# An antibody Fv against a Methylobacterium PilZ domain-containing protein

The target was a PilZ domain-containing protein from Methylobacterium.

Target sequence: MPQDRRESLRAATNFPAHILTDGGRRTPCTLAERSASGALLKVVSAASLPDAFTLIVGHSGEIRDVRVDWRQSDRLGVTFA

Starting Fv, numbered sequentially along its heavy and light chains: VH: QVQLVQSGAEVKKPGSSVKVSCKASGGSFSLYVVSWVRQAPGQGLEWMGWILPDDGITNYAQKFQGRVIITADESSNTAYMELNSLKSEDTAVYYCAKGQEVESSDDDEVTFVDLAIWGQGTMVTVSS VL: DIVLTQTPLSLPVSLGDQASISCRSSQSLTPFQGNTYLHWYLQKPGQSPKLLIYKVSNRASGVPDRFSGSGSGTDFTLKISRVEAEDLGVYFCSQRGLSFRTTFGAGTKLELK

All complexes were modeled, and every binding outcome is a prediction drawn from them, not a measurement.

## Heavy-chain loops at target Leu20, Gly24 and Arg26

Round 1 combined heavy Leu31Ile, Leu52Arg and Gly99Ser, and computed binding fell sharply. Heavy Leu31 and Leu52 had both rested against target Arg26, with Leu52 also reaching target Leu20, while heavy Gly99 grazed target Gly23. The variant could not be placed reliably on the target. Repulsion between the new arginine and target Arg26 is plausible, but was not tested separately.

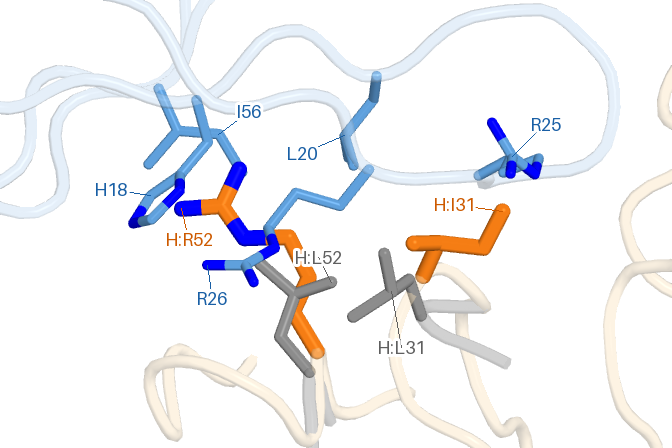
Heavy Leu52Arg and Leu31Ile overlaid on the earlier pose near target Leu20 and Arg26, with old side chains gray, new ones orange and target residues blue. The close-ups each come from a single predicted structure, whose polar contacts are dashed; a bond that most other predictions lack is treated as absent in the text.

In round 2, heavy Val33Ile was strongly favored by the calculation and gave the best design so far. Like valine, isoleucine packed against target Leu20 and Gly24 and shared a backbone hydrogen bond with Gly24. Elsewhere, heavy Ile57 reached target Gly61, and heavy Asp55 lost its salt bridge to target Arg26. Since position 33 kept the same partners, the added methylene probably filled the existing nonpolar site more completely.

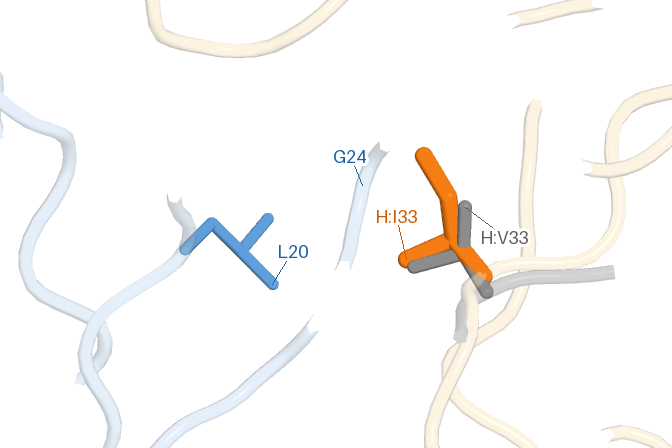
Heavy Val33Ile beside target Leu20 and Gly24.

## Aromatic contacts on both chains

Round 3 introduced heavy Tyr32Ser with light Phe32Ile and Phe100Ser, a set expected to reduce affinity greatly. Heavy Tyr32 had covered target Gly23 and Arg25, light Phe32 had lain on target Val66, Arg67 and Ala81, and light Phe100 on target Leu20, Gly23 and Gly24. No dependable binding mode emerged, perhaps because removing three rings together sacrificed too much packing surface.

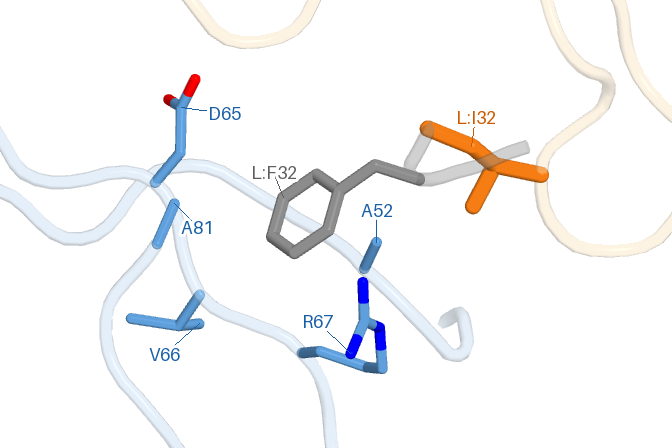
Light Phe32Ile overlaid on the earlier pose near target Val66, Arg67 and Ala81.

With heavy Tyr32Asp and Phe112Asp in round 4, computed binding went down. Both aspartates formed salt bridges with target Arg25, but heavy position 32 lost target Gly23, position 112 lost target Asp22, and Leu52 left target His18. The new ion pairs may not have repaid the cost of stripping water from two carboxylates and gathering them around one arginine.

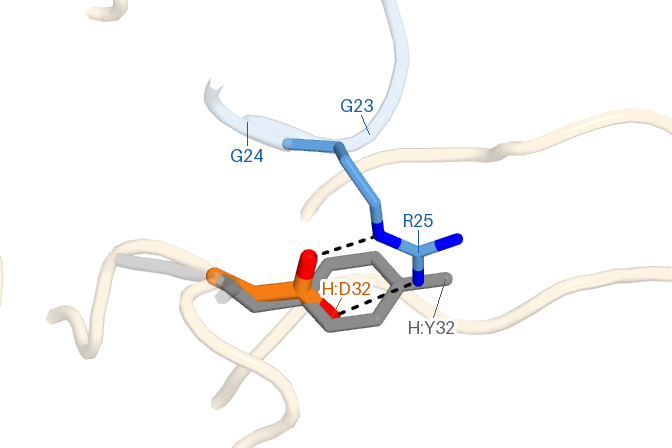
Heavy Tyr32Asp with target Gly23, Gly24 and Arg25.

## CDR-H2 at target Ile56 and Ile63

Round 5, comprising heavy Ile57Pro and Asn59Gly with light Arg96Lys, was disfavored by the calculation. Heavy Pro57 kept target Ile56 but lost Gly61, heavy Gly59 no longer reached target Ile63, and light Lys96 lacked the arginine's faint contacts with target Asp22 and Gly23. The salt bridge from light Lys55 to target Asp22 also disappeared. New contacts from heavy Trp50 to target Ile56 and light Ser99 to target Asp65 apparently did not compensate.

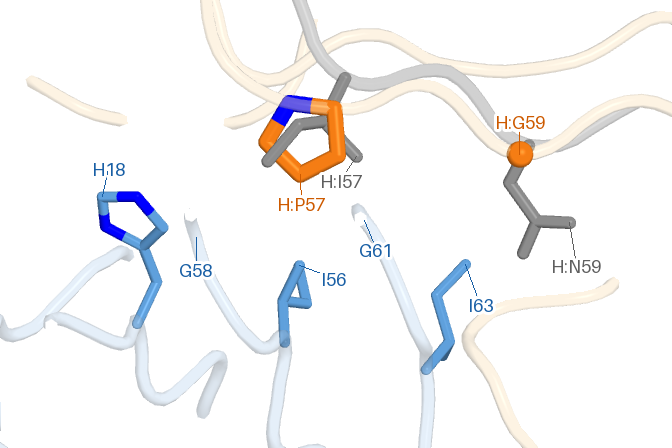
Heavy Ile57Pro and Asn59Gly near target Ile56, Gly61 and Ile63.

## The CDR3 loops

Light Phe100Ile, alone in round 6, sent computed binding steeply down. The ring had contacted target Leu20, Gly23 and Gly24, and with isoleucine the model found no convincing complex. Hydrophobicity alone was evidently insufficient; a side chain that branches next to the backbone may fit this site poorly.

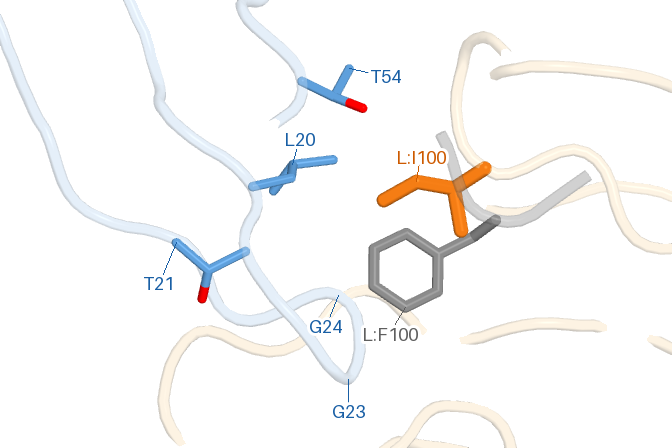
Light Phe100Ile with target Leu20, Gly23 and Gly24.

Round 7 tested heavy Leu115Met, which the calculation strongly disfavored. Neither side chain made sustained contact with the target. Light Phe32 lost target Ala81 and heavy Asp55 regained its salt bridge to target Arg26, but these shifts do not explain so large an effect.

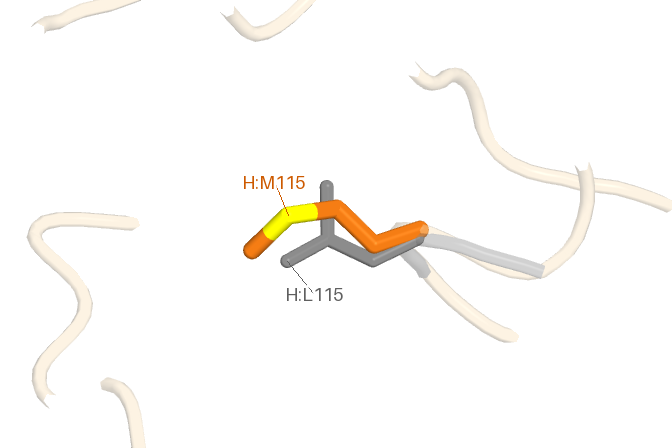
Heavy Leu115Met, with no target residue near enough to draw.

## The heavy chain along target Gly23 to Arg26

Heavy Leu52Arg and Asp54Met, paired in round 8, were expected to reduce affinity severely. Heavy Leu52 had packed against target His18 and Arg26, and heavy Asp54 had formed a salt bridge with Arg26. The variant's placement was uncertain, but removing an acid and adding a positive charge beside that arginine probably spoiled the charge match.

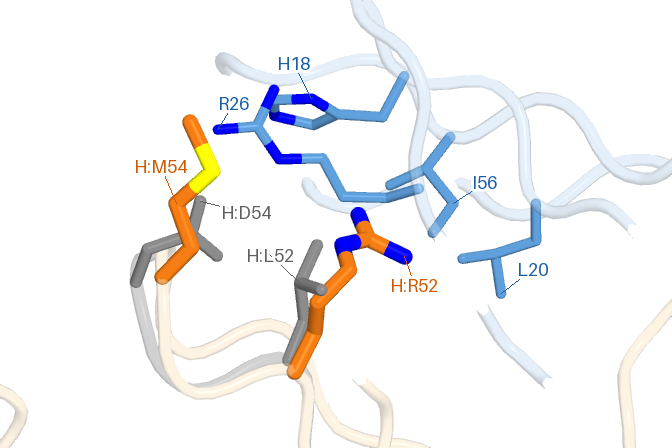
Heavy Leu52Arg and Asp54Met overlaid on the earlier pose near target His18 and Arg26.

Round 9 brought together heavy Tyr32Asp, Ile33Phe and Phe112Asp, and computed binding dropped far below that of the best design so far. No trustworthy complex was obtained. The two aspartates alone had been less damaging in round 4, suggesting that phenylalanine was too bulky for the space against target Leu20 and Gly24.

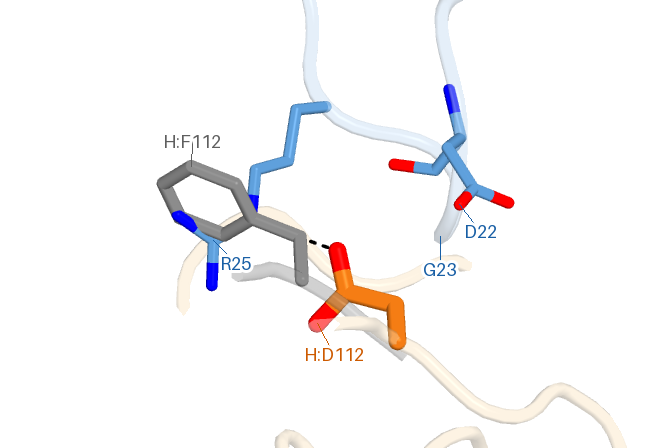
Heavy Phe112Asp with target Asp22, Gly23 and Arg25.

In round 10, heavy Tyr32His, Ile33His and Phe112Glu were heavily disfavored by the calculation. Heavy His32 retained the tyrosine's partners, and heavy Glu112 formed a salt bridge with target Arg25. Heavy His33 kept the backbone hydrogen bond to target Gly24 but lost target Leu20. A polar ring at this nonpolar site is a likely contributor, although the substitutions cannot be separated.

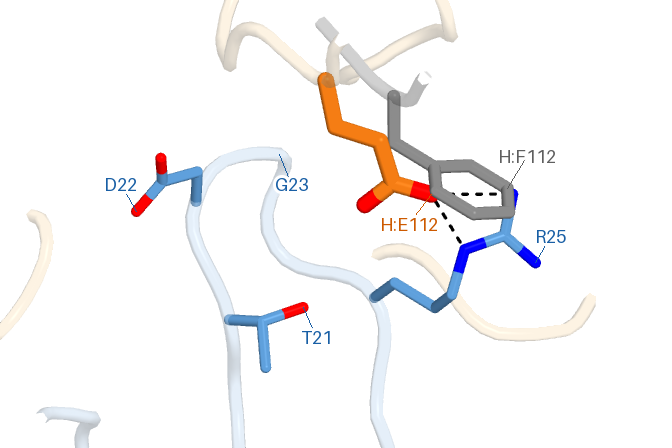
Heavy Phe112Glu near target Asp22, Gly23 and Arg25.

## The light chain at target Ala52, Ile63 and Asp65

Round 11 made light Gly34Pro and Ser99Met, which were expected to enhance affinity and were carried forward. Light Pro34 brushed target Ala52. At light position 99, a backbone hydrogen bond to target Thr54 gave way to one with Asp65, and the methionine packed against target Ile63.

Nearby, heavy Trp50 reached target Ile56, light Phe100 reached target Thr54, and light Phe32 gained a backbone hydrogen bond to target Arg67. This broader coverage of the strands seems to have outweighed the loss of the salt bridge from light Lys55 to target Asp22 and of some packing by light Leu98.

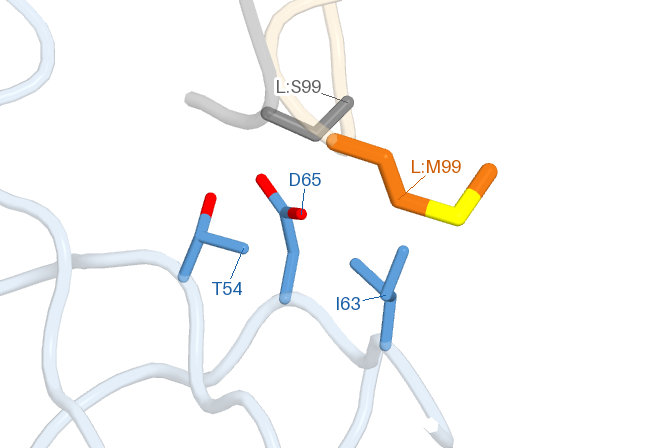
Light Ser99Met with target Thr54, Ile63 and Asp65.

## Around the turn at target Asp22 and Gly23

With heavy Leu31Gly, Asp54Glu and Phe112Asp in round 12, computed binding went up, and all three entered the best design so far. Heavy Gly31 gave up packing against target Arg26 but kept their backbone hydrogen bond, which needs no side chain. The longer heavy Glu54 preserved the salt bridge and also lay against Arg26, possibly replacing the leucine's contribution.

Heavy Asp112 touched target Gly23 instead of Asp22 and Arg25, while light Arg96 exchanged a salt bridge with target Asp22 for a hydrogen bond to its backbone. No single substitution can be credited, but Asp112, present in two disfavored variants, was acceptable in this company.

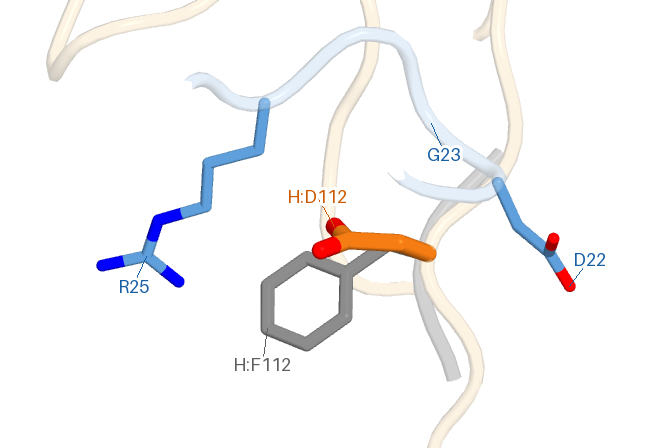
Heavy Phe112Asp beside target Asp22, Gly23 and Arg25.

Round 13 combined heavy Tyr32Trp and Ile33Pro with light Phe100Leu, and the predicted loss of affinity was large. Heavy Trp32 kept the tyrosine's contacts, while light Leu100 held target Leu20 and Gly24 but lost Asp22 and Thr54. Heavy Pro33 lost both the packing against target Leu20 and the backbone hydrogen bond to target Gly24. Proline has no amide hydrogen to donate and constrains the backbone, making it the likeliest cause.

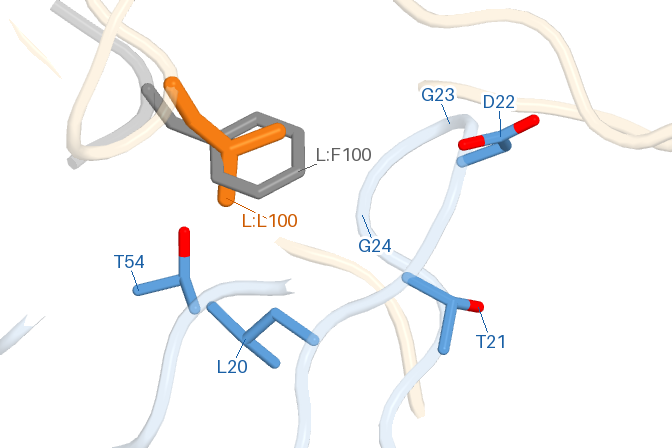
Light Phe100Leu with target Leu20, Asp22, Gly24 and Thr54.

Light Pro34Gly and Arg96Lys left computed binding essentially unchanged in round 14 and were not kept. Light Gly34 lost contact with target Ala52, and light Lys96 only skimmed target Asp22, without the arginine's hydrogen bond. Both interactions therefore looked dispensable, which hints that light Met99 mattered more than Pro34 in round 11.

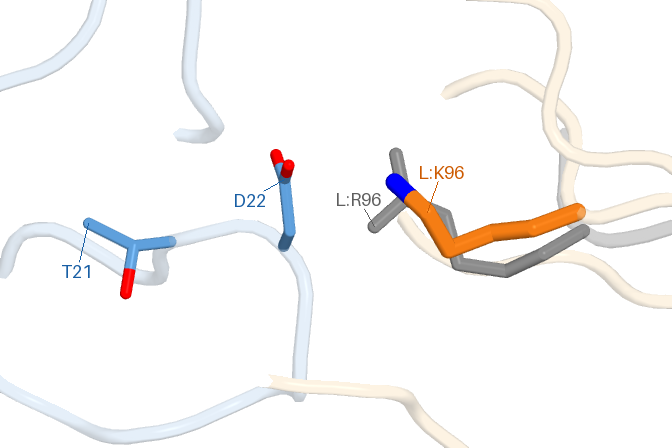
Light Arg96Lys near target Thr21 and Asp22.

## Across the target's strands

In round 15, heavy Tyr32Gly and Asp55Ile with light Leu98Met made little difference to predicted affinity, so the best design so far stood. Heavy Gly32 kept only glancing contact around target Arg25. Heavy Ile55 touched target His18 without the aspartate's hydrogen bond, and light Met98 met target Asp65 as leucine had. Because the tyrosine could be removed here, loss of its ring is an unconvincing sole explanation for the earlier declines.

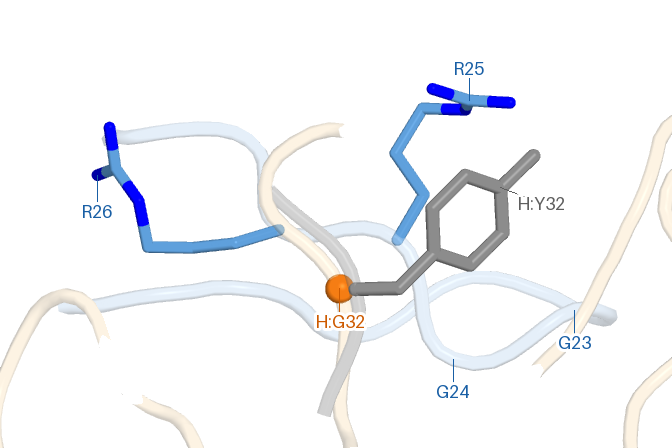
Heavy Tyr32Gly with target Gly24, Arg25 and Arg26.

Round 16 tried heavy Ile57Thr with light Met99Arg and Phe100Leu; the calculation was roughly indifferent, and none was adopted. Heavy Thr57 retained target Ile56 and Ile63 but lost Gly61. Light Arg99 preserved the backbone hydrogen bond to target Asp65 and the packing against Ile63, presumably through its aliphatic stem. Light Leu100 again held target Leu20 and Gly24, and its tolerance here points toward the heavy-chain substitutions as the trouble in round 13.

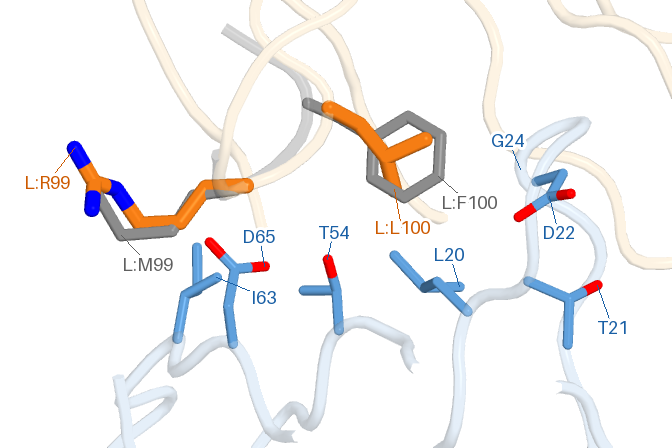
Light Phe100Leu and Met99Arg near target Leu20, Gly24, Ile63 and Asp65.

## The whole interface

The best design overall came from round 12 and was strongly favored over the start by the calculation. It carried heavy Leu31Gly, Val33Ile, Asp54Glu and Phe112Asp with light Gly34Pro and Ser99Met, and its interface was modeled with confidence.

Final sequence: VH: QVQLVQSGAEVKKPGSSVKVSCKASGGSFSGYIVSWVRQAPGQGLEWMGWILPEDGITNYAQKFQGRVIITADESSNTAYMELNSLKSEDTAVYYCAKGQEVESSDDDEVTDVDLAIWGQGTMVTVSS VL: DIVLTQTPLSLPVSLGDQASISCRSSQSLTPFQPNTYLHWYLQKPGQSPKLLIYKVSNRASGVPDRFSGSGSGTDFTLKISRVEAEDLGVYFCSQRGLMFRTTFGAGTKLELK

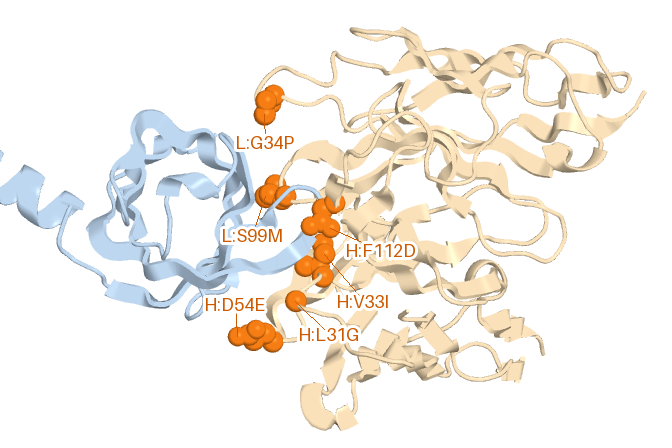
The final complex, with the target pale blue, the binder pale orange and side chains that differ from the start as orange spheres.

The predictions favor a binder that fits nonpolar side chains closely around target Leu20 and Gly24. Heavy position 33 did best with isoleucine, its backbone hydrogen-bonded to Gly24. Light position 100 suited phenylalanine, with leucine tolerated in one combination. Around that core, the favored designs placed heavy Leu52 and an acid at heavy 54 against target Arg26, and covered target Ile56 and Ile63 with heavy Trp50, heavy Ile57 and a long side chain at light 99. Heavy 31, 32, 55 and 112 and light 34, 96 and 98 accepted changes in at least some combinations.

The predictions argue most directly against isoleucine at light 100 and methionine at heavy 115, even though the latter made no lasting target contact. On evidence from combined substitutions, they also discourage phenylalanine, histidine or proline at heavy 33, arginine at heavy 52, proline and glycine together at heavy 57 and 59, and paired aspartates at heavy 32 and 112.